The starting design was a 124-residue nanobody (VHH) directed against the protein component of bacterial ribonuclease P.

Target sequence: MVRFTFPPSCRIRNRSEYDRVFAAGKSRHTANFRVVIAPAEGDSSRLGLVVSRKVGKAHTRNRVKRLTREWFRLNRHSFISAMDLVVVAKPGAAKLSFNELTLELETVIERWRRDSQSHS

Starting nanobody: QVQLVESGGGLVQAGGSLRLSCAASGFTVSDYTMAWFRRAPGKEREFVAAILALSGDTFYTDSVKGRFTISRDHAKNTVSLQMNSLRPEDTAVYYCAARPGLLLNSYGGAYLYWGQGTRVTVSA

Modelled complex:
Amino acid sequence: MVRFTFPPSCRIRNRSEYDRVFAAGKSRHTANFRVVIAPAEGDSSRLGLVVSRKVGKAHTRNRVKRLTREWFRLNRHSFISAMDLVVVAKPGAAKLSFNELTLELETVIERWRRDSQSHS
Amino acid sequence: QVQLVESGGGLVQAGGSLRLSCAASGFTVSDYTMAWFRRAPGKEREFVAAILALSGDTFYTDSVKGRFTISRDHAKNTVSLQMNSLRPEDTAVYYCAARPGLLLNSYGGAYLYWGQGTRVTVSA
């Protein structure tokens, strides 16, 4: 299923890439995340994750990462324009279902889209 | 328990019209992004139209723009697809689908709930 893959090229990996997104991106907070969005440097959207120990133990952190990656994998082709997206989890993210996570993250992306396209 | 049930398919001559309906239970249609997909004989399922959760913004695949209209009815908890100026190429099984997010997504794998489909045949 090539369409639903999350290949290495769609991952923000090194510190300098994260630093660029934090410096150039627009940051928005939700109840359970800080989401930083910058225009992508390439043709494809990319995801970076920051899930610290304040979110929980290893299995809890891994679940938050897995749900966020699953969401991104399913939706990365649906953004209006390619973006570099850094998702910083807050402690409350540990309790979210996939559906709740989807709604919360997509609220930020929709607002970013409207702000970028608001010429109406 | 979430269910989507399509209806309104049938046989119609080219140039004619059909209105498909999708009755939803177990959730409120305006809280979900609702979409229609179709599968033509020998082809893969393709995106047709969507109406986004909350805002109600609508989107269409290029081949149906200006001919098809997606709408939702809160009182009946339904989503409809009005199909006008039908062409033989519109012949397919049409599926109603739902996802909890706010973004347009044209990939069927992102949709959690699916109806059984309703067949539309457009004769020359």

All structures and binding outcomes here were computed, with no measured affinities behind them. Residues are numbered sequentially along each chain, not by an antibody scheme.

The nanobody sat on a mostly helical surface, chiefly through CDR3, the loop in which every mutation below fell. Its R99 formed a salt bridge with target E106 and a hydrogen bond with target N75, while the backbone at binder L102 and L103 also hydrogen-bonded to E106. Binder P100, L102, L103 and Y107 supplied packing, and binder L104 and N105 made hydrogen bonds around target S78. From CDR2, D57 paired with target R114 but also lay near the like-charged target E110.

## Round 1: Y107→F

Binding-wise, the Y107→F variant was predicted to be severely impaired. The tyrosine had rested against target F4 and H77, whereas the variant could not be placed reliably. Only the hydroxyl had been removed, which suggested that a polar tip mattered, although no modelled hydrogen bond explained why.

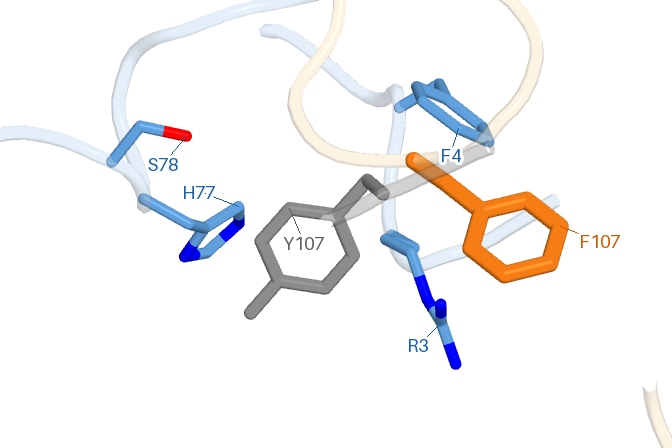
Y107→F laid onto the parent's pose near target R3, F4, H77 and S78, with the old side chain gray, the new one orange and target residues blue. The close-ups each come from a single predicted structure, whose polar contacts are dashed; the discussion ignores those that don't recur across predictions.

## Round 2: N105→T

Introduced into the parent sequence, N105→T produced a large loss in predicted binding. The asparagine had hydrogen-bonded to target N75, S78 and the backbone of L74; with threonine, no dependable complex emerged. Threonine is polar too, but its short, branched side chain probably could not span the same partners.

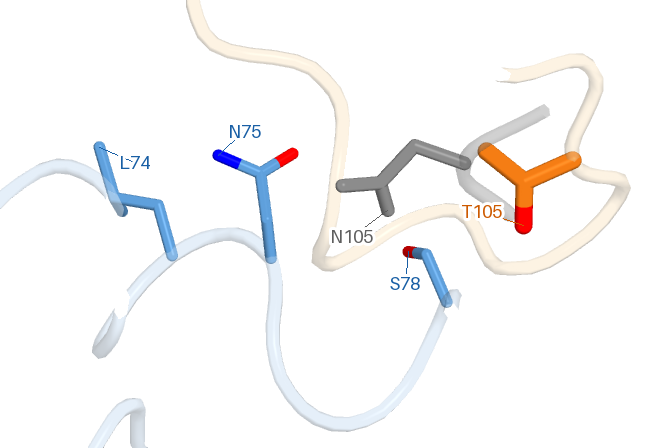
N105→T beside target L74, N75 and S78.

## Round 3: Y107→R

With Y107→R installed, the nanobody was predicted to be a roughly equivalent binder, and tyrosine was retained. Arginine lay against target F4 and H77 as tyrosine had. Its flat guanidinium group can stack on rings while remaining polar, which may explain why it was tolerated where phenylalanine was not.

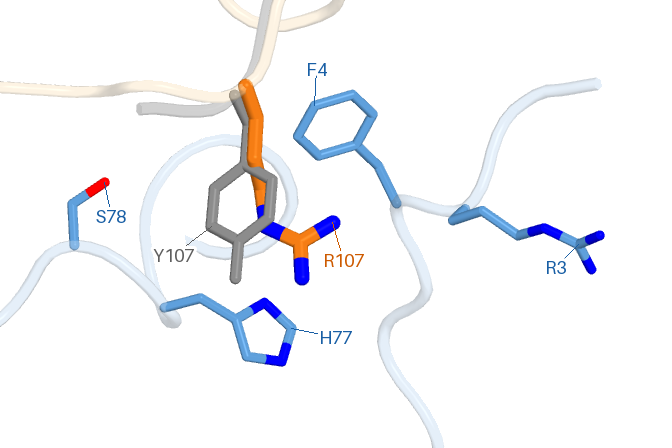
Y107→R with target R3, F4, H77 and S78.

## Round 4: G101→R

Benchmarked against the parent sequence, the G101→R variant ranked far lower for predicted binding. Glycine had only grazed target T102 and E106, and the variant had no well-defined binding position. A long side chain may have lacked room, or the loop may have needed glycine's backbone freedom.

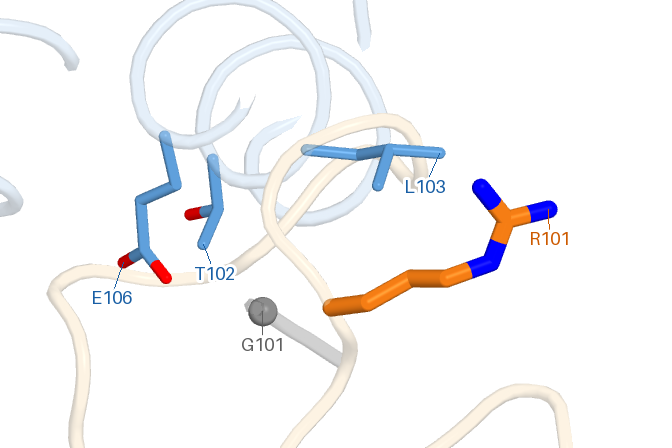
G101→R overlaid on the parent's pose, with target T102, L103 and E106.

## Round 5: A110→M

Carrying A110→M, the nanobody was expected to bind much more weakly than the parent sequence. Alanine had made glancing contact with target F4, L74 and N75. Methionine might in principle suit the hydrophobic members of that group, but the modelled complex became uncertain, hinting that the space was too tight.

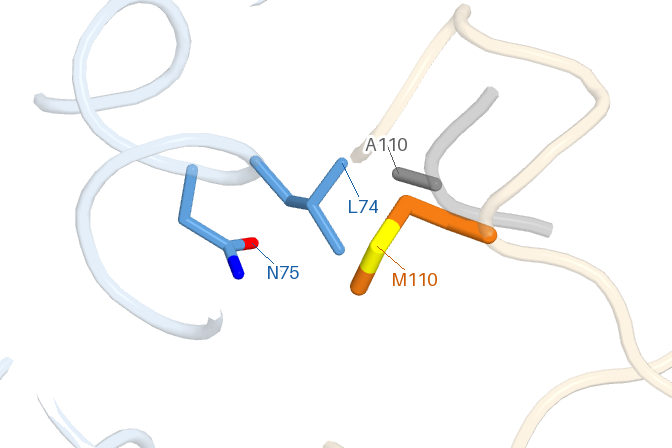
A110→M next to target L74 and N75.

## Round 6: P100→Q

In terms of computed binding, the P100→Q variant was impaired. Proline had nestled against target N99 and T102, while glutamine left the nanobody's placement in doubt. Proline's ring offers a compact packing surface and restrains the backbone, and a flexible glutamine probably replaced neither function.

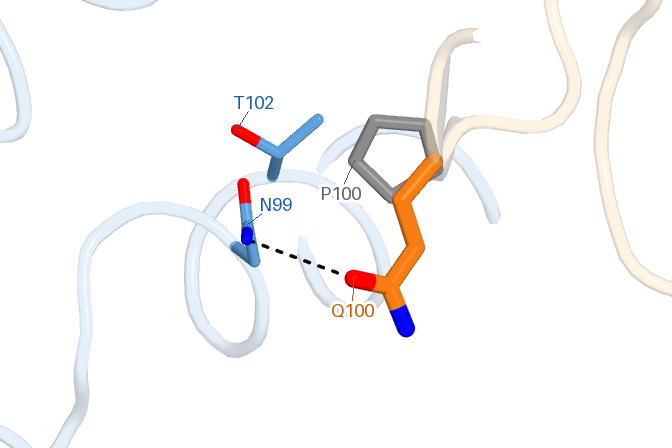
P100→Q alongside target N99 and T102.

## Round 7: L102→Y

Placed in the parent sequence, L102→Y produced a loss in modelled binding. Leucine had touched target L103, E106 and T107 while its backbone hydrogen-bonded to E106. No trustworthy arrangement was found with tyrosine, whose larger, rigid ring may have kept the loop from approaching the helix.

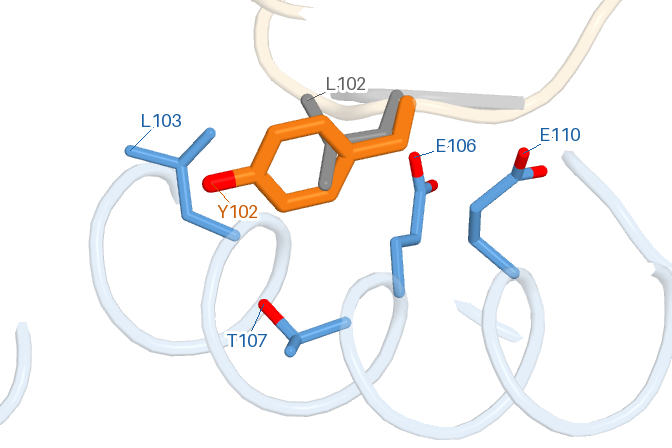
L102→Y among target L103, E106, T107 and E110.

## Round 8: L102→V

With L102→V installed, the nanobody was predicted to be a superior binder, and it became the parent sequence. Valine kept the packing and backbone hydrogen bond with target E106 but gave up the packing against target L103 and T107. Elsewhere, Y32 in CDR1 gained a hydrogen bond to target N99, and binder N105 lost its bond to the target L74 backbone. The smaller side chain may have let the nanobody settle slightly differently.

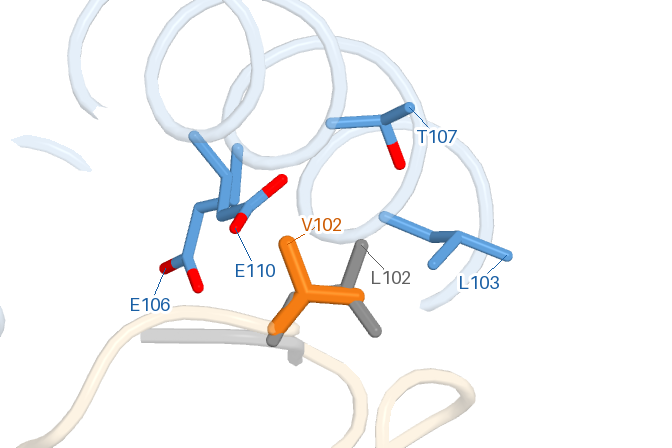
L102→V among target L103, E106, T107 and E110.

## Round 9: L112→S

Compared with the new parent sequence, the L112→S variant ranked far lower for predicted binding. Leucine had only brushed target F98 and N99, yet the serine variant had no reliable fit. Such light contacts did not explain so large a loss; leucine may also have supported the loop or shielded the target's aromatic ring from water.

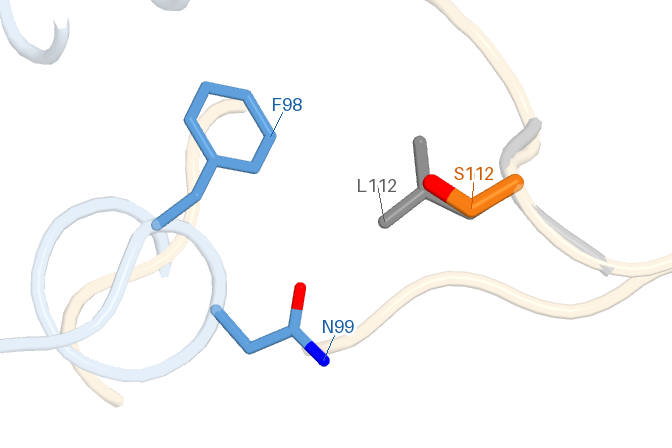
L112→S superimposed on the parent's pose, near target F98 and N99.

## Round 10: L103→W

Carrying L103→W, the nanobody was computed to be a much weaker binder than the parent sequence. Binder L103 had packed against target F79, E106, I109 and E110. Tryptophan kept the backbone bond to E106, traded packing on E110 for a hydrogen bond, and additionally reached target W71, N75 and R113.

Meanwhile, binder N105 regained its bond to the target L74 backbone but stopped packing against target S78, and binder Y107 lost a contact with target V2. The bulky indole may have won its extra contacts by displacing the rest of the loop.

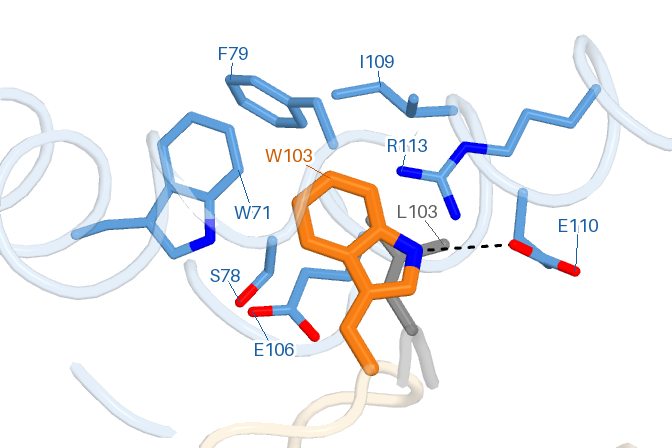
L103→W surrounded by target W71, S78, F79, E106, I109, E110 and R113.

## Round 11: P100→A

Binding-wise, the P100→A variant was heavily impaired in the prediction. Proline had packed against target N99 and T102, and alanine yielded no convincing complex. With both a small residue and a longer polar one disfavored, the ring's hold on loop shape seemed a likelier explanation than size.

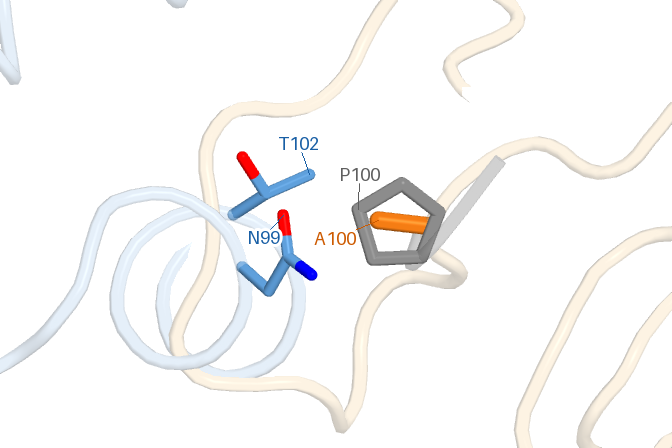
P100→A laid onto the parent's pose, beside target N99 and T102.

## Round 12: S106→R

Introduced into the parent sequence, S106→R produced a gain in predicted binding and was carried forward with V102. Neither serine nor arginine touched the target consistently, so the contacts did not explain the gain. An effect on loop conformation or longer-range electrostatics was possible.

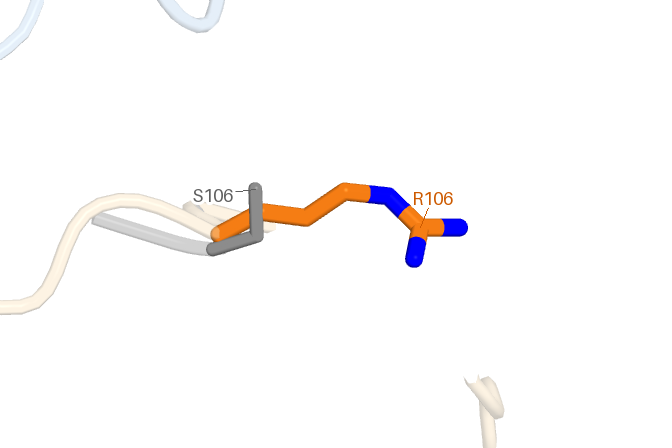
S106→R, with no target residue close enough to be drawn.

## Round 13: G101→F

With G101→F installed, the nanobody was predicted to be a far inferior binder. Glycine had skimmed target T102, L103 and E106, and the variant could not be positioned with confidence. An aromatic residue had fared much like arginine, pointing to crowding or backbone geometry more than charge.

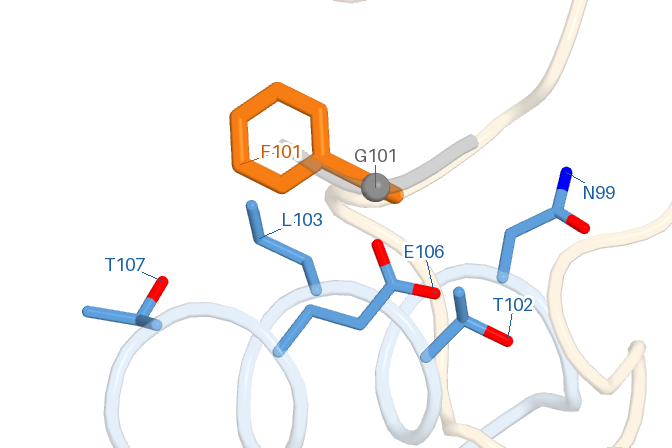
G101→F overlaid on the parent's pose, with target N99, T102, L103, E106 and T107.

## Round 14: G109→I

Benchmarked against the parent sequence, the G109→I variant ranked higher for predicted binding, and the mutation joined V102 and R106. Glycine had scarcely reached target F4 and L74, whereas isoleucine packed against both. Binder N105 also recovered its hydrogen bond to the target L74 backbone. The new side chain probably covered a hydrophobic patch and steadied that part of the loop.

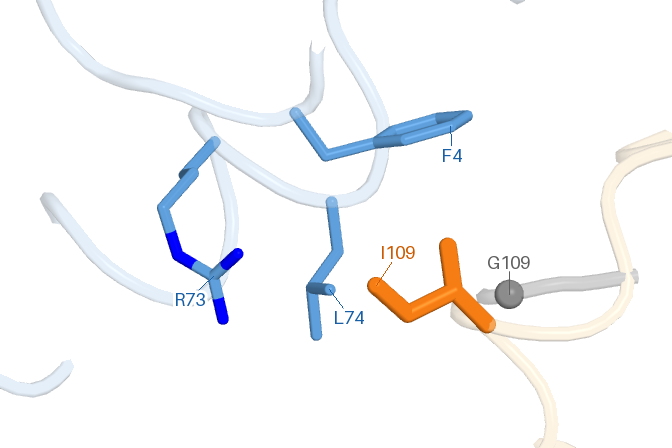
G109→I near target F4, R73 and L74.

## Round 15: L103→T

Carrying L103→T, the nanobody was expected to bind more weakly than the parent sequence. Threonine kept the backbone bond to target E106, added a side-chain bond to it, and still packed against target E106, I109 and E110, but no longer against F79. Binder D57 returned to its starting contacts, a salt bridge with target R114 and an approach to the like-charged E110. The added polar bonds apparently did not repay the lost hydrophobic packing.

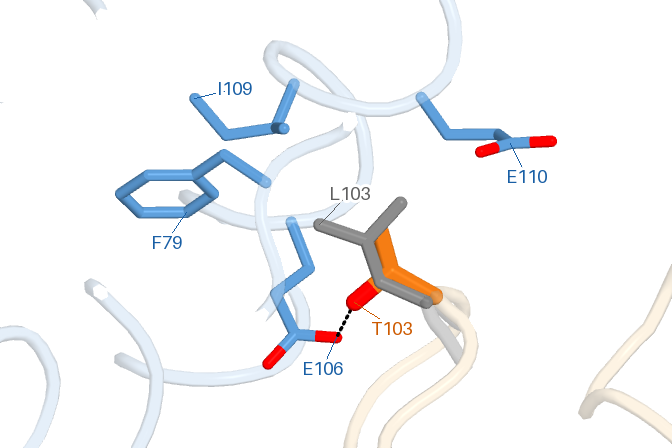
L103→T with target F79, E106, I109 and E110.

## Round 16: I109→F

For predicted binding, the I109→F variant was impaired, so isoleucine stayed. Both side chains lay against target F4 and L74, and the contacts alone did not separate them. The branched aliphatic shape may have matched the patch better than a broad, flat ring.

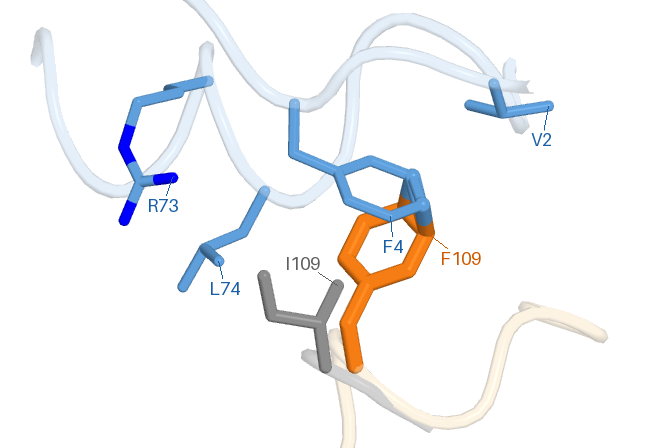
I109→F beside target V2, F4, R73 and L74.

## Final design

The best design in the series was the round 14 variant, combining L102→V, S106→R and G109→I. It ranked far above the starting design for predicted binding, and its interface was modelled with confidence.

Final nanobody: QVQLVESGGGLVQAGGSLRLSCAASGFTVSDYTMAWFRRAPGKEREFVAAILALSGDTFYTDSVKGRFTISRDHAKNTVSLQMNSLRPEDTAVYYCAARPGVLLNRYGIAYLYWGQGTRVTVSA

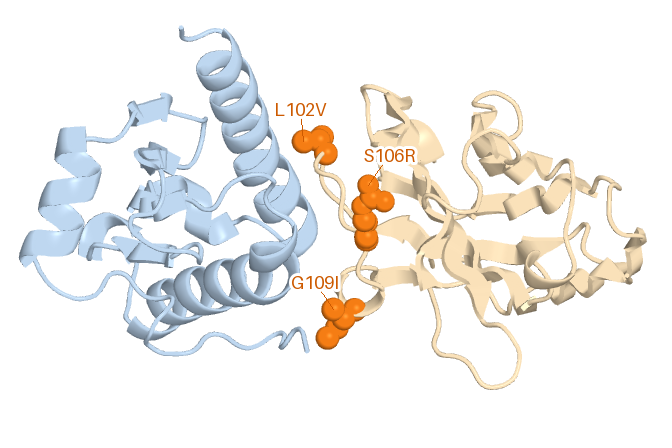
The whole final complex, with the target pale blue, the binder pale orange and the side chains that differ from the start as orange spheres.

## What this target wants from a binder

The predictions favored a CDR3 anchored at two polar sites. Target E106 took a salt bridge from binder R99 and backbone hydrogen bonds from binder V102 and L103. Target L74, N75 and S78 bonded to the amide of binder N105, with R99 also reaching N75. Outside CDR3, binder Y32 added a bond to target N99.

Around these anchors, the predictions favored medium-sized aliphatic side chains on the binder: leucine at 103 against target F79 and I109, isoleucine at 109 against target F4 and L74, and leucine at 112 against target F98. Binder position 107, facing target F4 and H77, suited a flat group with polar character, either tyrosine or arginine. The loop did best with proline at 100, glycine at 101, valine at 102 and alanine at 110, plus arginine at 106 despite its lack of a steady contact.

The predictions argued against adding bulk at binder positions 101, 102 and 110, using large aromatic rings at 103 or 109, or putting small polar residues at 103 or 112. They also disfavored giving up the binder's P100 ring, its N105 amide or the polar tip at 107. Additional contacts alone did not ensure stronger predicted binding.